A minibinder for the antitoxin SocA-like Panacea domain protein, one change at a time

The target is the antitoxin SocA-like Panacea domain-containing protein from Alphaproteobacteria, and the binder is a 67-residue minibinder.

Target sequence: MDNTTKQKEVEMNATAAPTSAMAVANWFLERSRRESSVPPCDQLKLYKLVFYAHAWFLGNGCGPLFDEDVEAWPHGPVVRDLYIQFKDAGRGPINKLGTRYAVQNGKFQLETPVYSGDLEPFFESVWNSYKAHSGIQLSNASHAQGEPWTLVAEKMDLAGKPTIPNELIEQVYRAKVQRSRQH
Starting binder, the first reference: MNRKRLNFLRLAFRLGATDEELADILHKSFSEAQIDAIMEELEDSDPDLYRALRRAIALIDESDFNA

The two are predicted to dock like this:
């Protein structure tokens, strides 16, 4: 084996996220419908739940949950695909699942992905941690001192909706996981 | 720049995505700065995709970047 083959294997192994941001969003939308006793998923709550799932996954050393960028917007971290998909839902609960483009059976088409698999217990844990909060409360929490959004906002003009690097998200949330484990 | 998202855009183009579908992928997956970088790279390296994305960019409503 030469060094070129080893490098290709490393690149292939480093590139796979387990799911998409839309598949995670749709999982939370379906989960929210089954629990009417808590604030429902409106736009803002959904975007933040997806961010927190990604952030904790990184903080636990699992790598990126999805490959889409997280961007710093005025109301906190958001995946652009989700905003474009759900922006017309208004202020109330989101009633329809989101779509994304995919290649299936050699054909380019829209799909409605909903996550199903080994990560469902993790998504359930994220849901239970945040379900009692409104989208506004989760947005405010994402602006706290030391949060990834806040660290980007200190350095950059948000008019450009800059990317919040996964390395920064991981650094912040790894520290949170480590503090939690020391109890 | 995320190479996986650019490669998906290339694959969508090869599989016959319309200008409107390319516009939607571009708008959902890339910031304005990332679009500019992609176009600069593609102008020489993939002229057919470059031309398709120029048409697609013309379809994106500027107001959709201001959310």

Every structure and every binding result below was computed by a model; none was measured in a laboratory.

1. What happens when E21, on the binder's helix 2, loses its negative charge but keeps its size and polarity, as E21->Q? Result: predicted affinity holds about steady, and the reference stays as it is. The model cannot place the reference on the target with any confidence, so E21 has no reliable contacts to compare. In the variant, Q21 rests against the target's Y101 and F108, two aromatic residues on strands. Those contacts alone evidently do not raise the prediction, and the model does not show why.

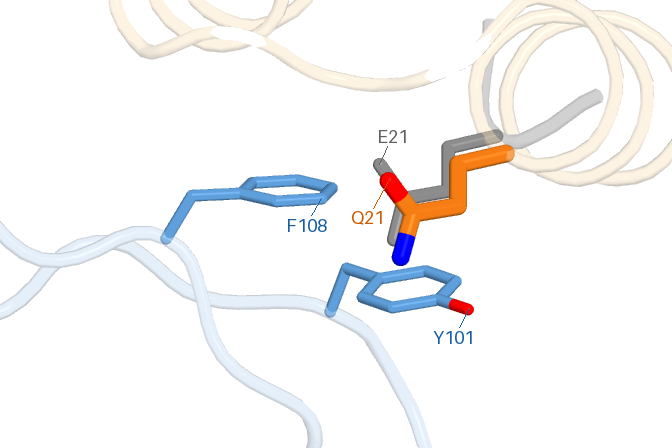
E21->Q, with the old side chain in gray, the new one in orange and the target's Y101 and F108 in blue. Each close-up shows one of several predicted models, with close polar atoms joined by dashes; only those that persist from model to model count as bonds in the text.

2. The same helix 2 position can instead take a large aromatic ring. How does E21->F fare? Result: predicted affinity decreases. Neither the reference nor this variant gets a trustworthy placement, so no contact explains the drop. The plain difference is that a charged side chain has become a greasy one, which may suit this position less well. The reference is unchanged.

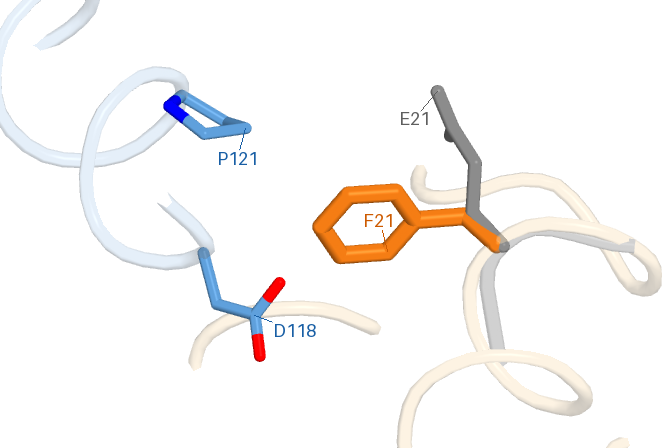
E21->F, with the old binder laid onto the new pose and the target's D118 and P121 drawn.

3. Two changes now come together: R5->P + D64->K. The first puts a rigid proline into helix 1, and the second reverses a charge in the loop near the binder's C-terminus. What do they do as a pair? Result: the variant is predicted to bind less well, and it is set aside. Again there is no dependable placement before or after. Proline tends to disrupt helices, which may contribute, but the pair cannot be separated.

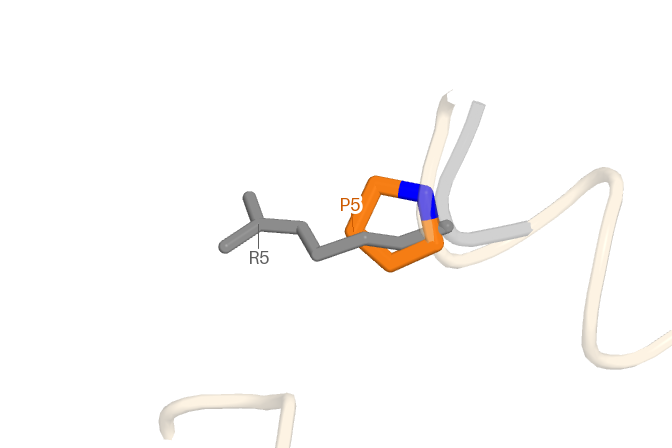
R5->P, with the old binder laid onto the new pose; no target residue is close enough to be drawn.

4. K28 sits on helix 2. Does it matter if one positive side chain replaces another, as K28->R? Result: there is a large increase in predicted affinity, and this variant becomes the reference. The binder now has a confident placement. R28 forms a salt bridge with the target's D81, lies against D81 and I84 on a target helix, and hydrogen-bonds to both the side chain and the backbone of T99 in a loop. The backbones of R28 and D81 are also hydrogen-bonded. Lysine carries the same charge, so the likely advantage of arginine is its larger head group, which can form more hydrogen bonds at once.

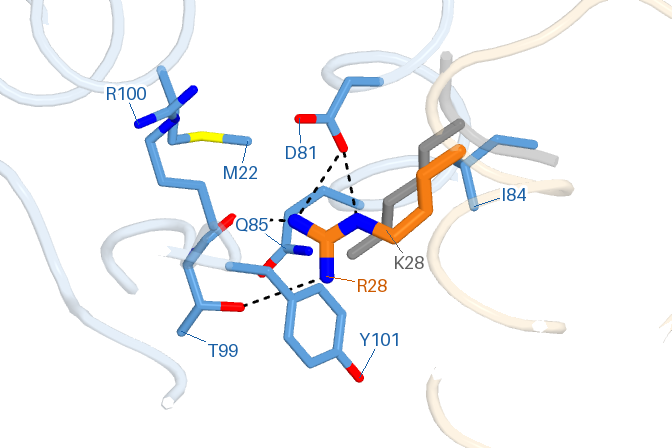
K28->R, with the target's M22, D81, I84, Q85, T99, R100 and Y101 drawn.

5. With R28 in place, what if R5 on helix 1 is cut back to a small, uncharged side chain, R5->A? Result: predicted affinity barely moves, and the reference is kept. R5 had bridged to the target's D69 and hydrogen-bonded to the backbone of D67, both in an acidic loop. A5 makes no lasting contact. The binder's K4, however, now lies against D67, and this may offset part of the loss.

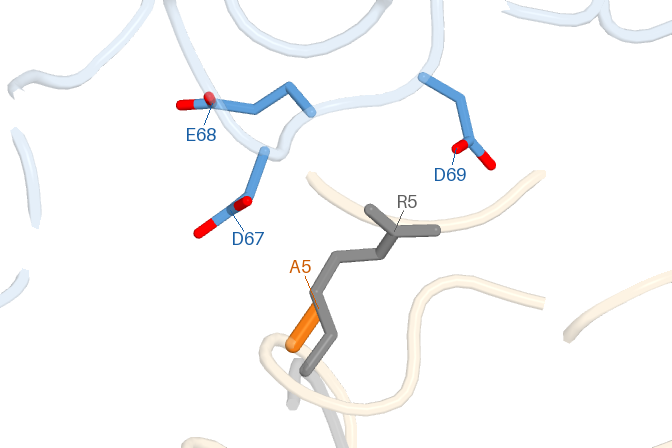
R5->A, with the target's D67, E68 and D69 drawn.

6. Helix 1 now takes two changes, R5->Q + L11->R: one removes a charge, and the other turns a greasy residue into a charged one. What is the combined effect? Result: predicted affinity increases, and both changes are carried forward. Q5 only grazes E68 and D69, where R5 had a salt bridge to D69 and a hydrogen bond to the D67 backbone. R11 still lies against V103 on a target strand, as L11 did. K4 gains contact with D67, while the binder's D64 loses its salt bridge with the target's K87. The contacts do not settle which change helps.

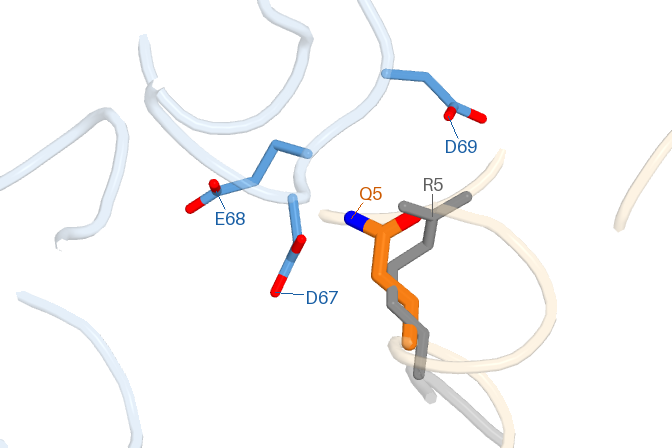
R5->Q, with the target's D67, E68 and D69 drawn.

7. What if E21 on helix 2 is stripped of its side chain altogether, E21->G? Result: predicted affinity decreases by a large margin, so the reference stands. E21 had rested against Y101 and F108; G21 hardly reaches them. Nearby, the binder's L15 loses F108 and I25 loses Y101. At the C-terminus, A67 gains contact with Y83 and a hydrogen bond from its backbone to K161, but this does not make up the difference. Having no side chain, glycine probably leaves this patch poorly covered.

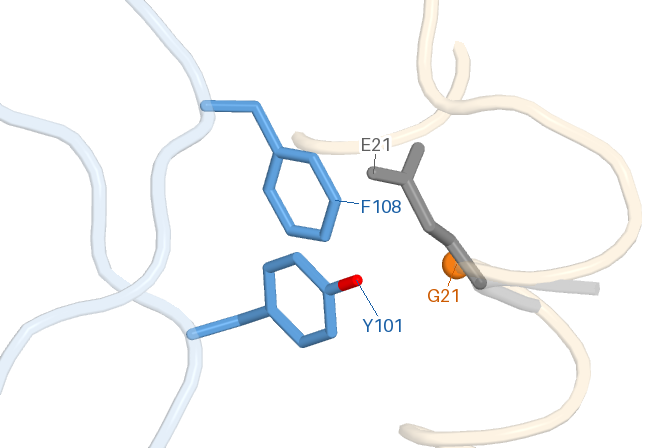
E21->G, with the target's Y101 and F108 drawn.

8. If bulk matters at position 21, would a greasy leucine serve, E21->L? Result: this variant also shows a large decrease in predicted affinity, and it goes no further. The contacts of E21 with Y101 and F108 are replaced by no reliable placement at all. Leucine might seem a natural partner for two aromatic residues, yet the model favors a polar side chain here, perhaps because the position stays partly exposed to water.

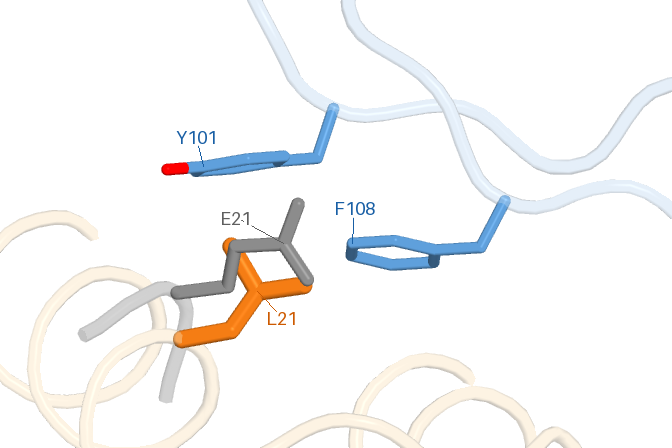
E21->L, with the target's Y101 and F108 drawn.

9. Can a long but uncharged side chain stand in for arginine on helix 2, R28->M? Result: predicted affinity falls sharply, and R28 is retained. In the reference, R28 bridges to D81, lies against D81 and I84, and hydrogen-bonds to Q85 and to the backbone of T99. M28 keeps only the backbone hydrogen bond with D81 and gains contact with Y101. Methionine has no charge to pair with D81, which is the likely cost.

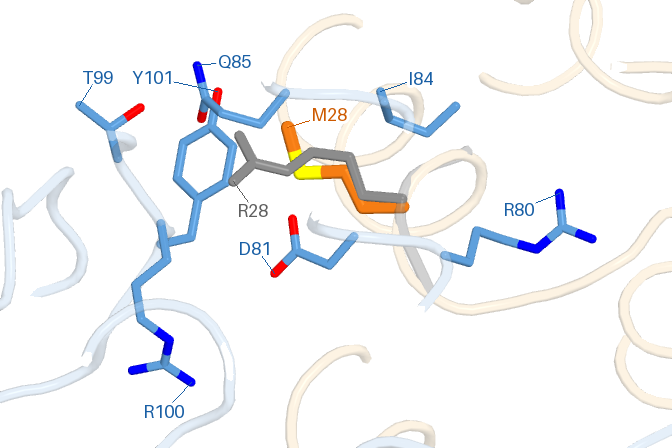
R28->M, with the target's R80, D81, I84, Q85, T99, R100 and Y101 drawn.

10. At the very start of the chain, does M1->L, one greasy residue for another, make a difference? Result: predicted affinity is essentially unchanged, and the reference stays. Neither side chain has a lasting contact with the target. D64 regains its salt bridge with K87, though without a visible benefit.

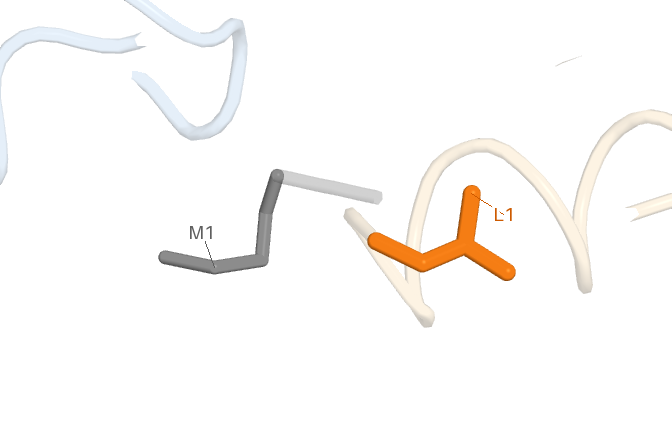
M1->L, with the old binder laid onto the new pose; no target residue is close enough to be drawn.

11. What if the charge at position 28 is reversed, R28->E? Result: a large decrease in predicted affinity follows, and the variant is dropped. All of R28's contacts, with D81, I84, Q85 and T99, give way to an unreliable placement. A negative side chain here would probably be repelled by the negative D81.

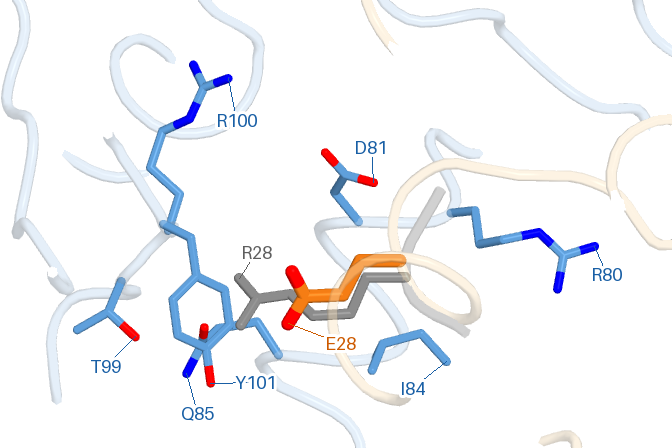
R28->E, with the target's R80, D81, I84, Q85, T99, R100 and Y101 drawn.

12. H27 is the neighbor of R28 on helix 2. What does a longer, fully charged side chain do there, H27->R? Result: predicted affinity increases, and R27 joins the reference. Its own contact hardly changes, since both H27 and R27 lie against I84. The gains are elsewhere: D64 touches I84 and bridges to K87, and A67 reaches W73 in a target loop. These may account for the improvement, but how the change at 27 brings them about is not clear.

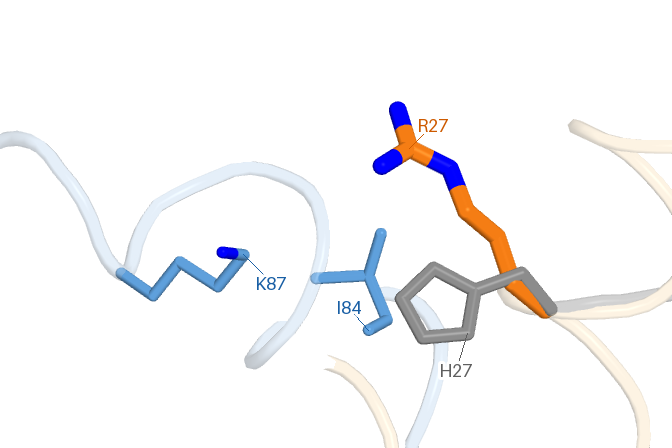
H27->R, with the target's I84 and K87 drawn.

13. Q34 lies on helix 3. Would an aromatic ring work in its place, Q34->F? Result: the variant suffers a large decrease in predicted affinity and is left behind. Q34 had been only lightly in touch with D69, E71 and T163, and F34 has no lasting contact. The binder's N2 also loses its hydrogen bond to D69 and its contact with that residue. A greasy ring is probably a poor match for such polar and acidic surroundings.

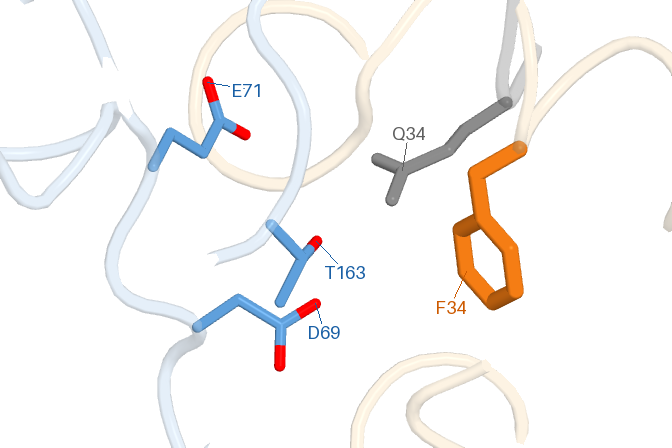
Q34->F, with the target's D69, E71 and T163 drawn.

14. Also on helix 3, what does reversing a charge do in E32->K? Result: predicted affinity increases, and K32 is carried forward. Neither E32 nor K32 has a lasting contact with the target, so the contacts do not explain the gain. The switch from negative to positive may act at longer range, but that is only a possibility.

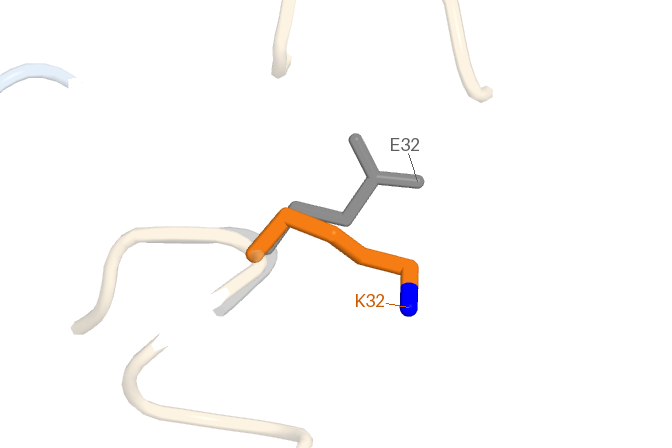
E32->K; no target residue is close enough to be drawn.

15. F30 sits in the loop between helices 2 and 3. Can a flexible, non-aromatic side chain replace it, F30->M? Result: predicted affinity decreases, and F30 stays. The backbone of F30 had hydrogen-bonded to the target's R80, whereas M30 only brushes past it. N2 loses its hydrogen bonds to D69 and to the D67 backbone, while M1 gains contact with D69 and Q34 a hydrogen bond to it. Losing the aromatic ring may unsettle the loop, though the contacts do not prove it.

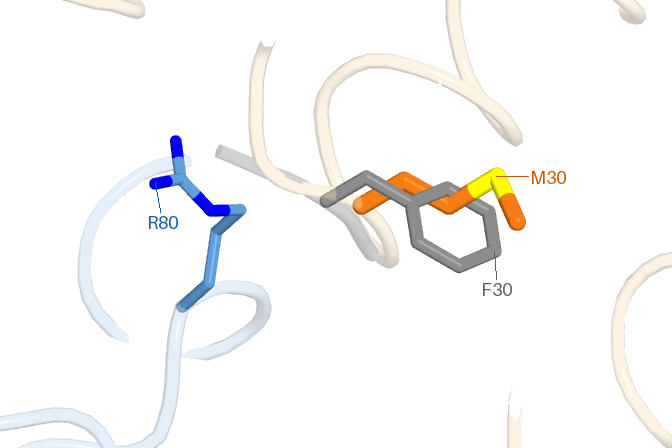
F30->M, with the target's R80 drawn.

16. The reference now also carries R27 and K32. Does R28->M look different in this setting? Result: predicted affinity decreases once more, this time plainly rather than by a large margin, and R28 remains. M28 keeps the backbone hydrogen bond with D81 and still lies against D81 and I84. It lacks R28's salt bridge to D81, its hydrogen bonds to Q85 and T99, and its contact with Y101. As before, the missing charge is the likely reason.

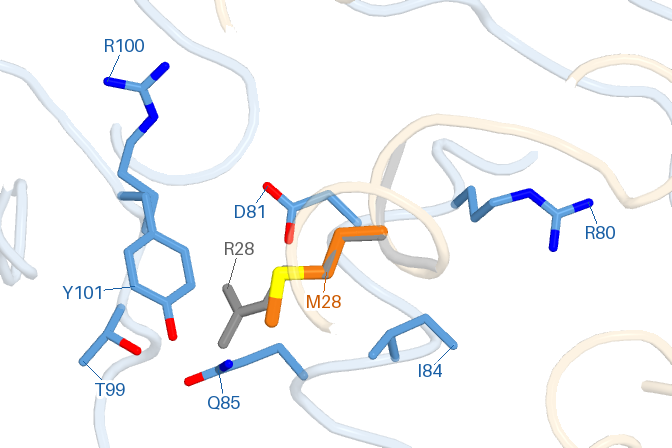
R28->M in the later reference, with the target's R80, D81, I84, Q85, T99, R100 and Y101 drawn.

17. In the C-terminal loop, does adding a negative charge matter, S63->E? Result: predicted affinity stays about level, and the reference is not replaced. Neither S63 nor E63 has a lasting contact with the target, which fits the lack of effect.

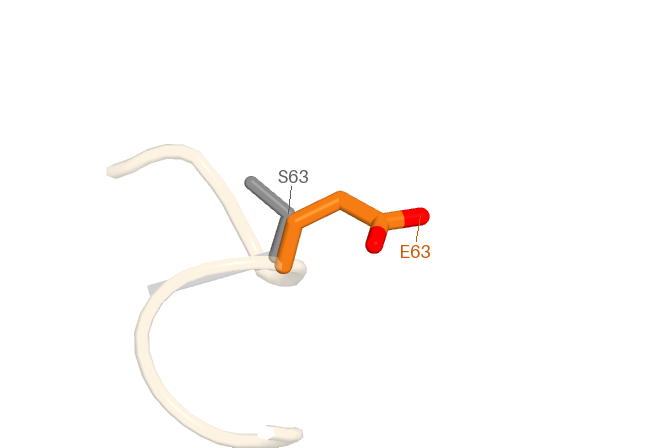
S63->E; no target residue is close enough to be drawn.

The best design overall is therefore the reference carrying R5->Q, L11->R, H27->R, K28->R and E32->K. Its predicted affinity is far above that of the starting binder, and its placement is confident.

Final binder: MNRKQLNFLRRAFRLGATDEELADILRRSFSKAQIDAIMEELEDSDPDLYRALRRAIALIDESDFNA

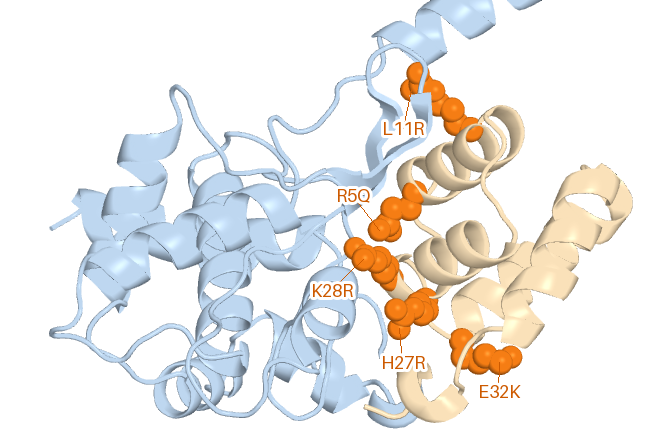
The whole final complex, with the target in pale blue, the binder in pale orange and the side chains that differ from the start as orange spheres.

What this target wants from a binder

The predictions favor arginine at position 28 above all. It meets D81, Q85 and T99, and lysine, methionine and glutamate all score lower there. The backbone hydrogen bond with D81 survives in both methionine variants, so it is not enough by itself.

Position 21, beside Y101 and F108, favors a polar side chain of some length. Glutamate serves well, and glutamine matched it, though only before the binder had a confident placement. Phenylalanine, leucine and glycine are best avoided.

Around these positions, F8, A12, L15 and I25 offer greasy surface to the target's Y101, V103 and F108. None of them was varied, so their importance is inferred from contacts alone. The target's acidic loop, D67 to D69, is met by N2 and K4, which suggests polar or positive side chains there. Near it, position 34 favors glutamine over phenylalanine. In the loop at 30, phenylalanine is preferred to methionine.

Arginine at 27 and lysine at 32 are also favored, although their own contacts do not say why. Q5 and R11 helped only as a pair, so neither can be credited alone; removing R5's side chain by itself changed little. Positions 1 and 63 appear tolerant of the changes tried and are unlikely places to look for large gains.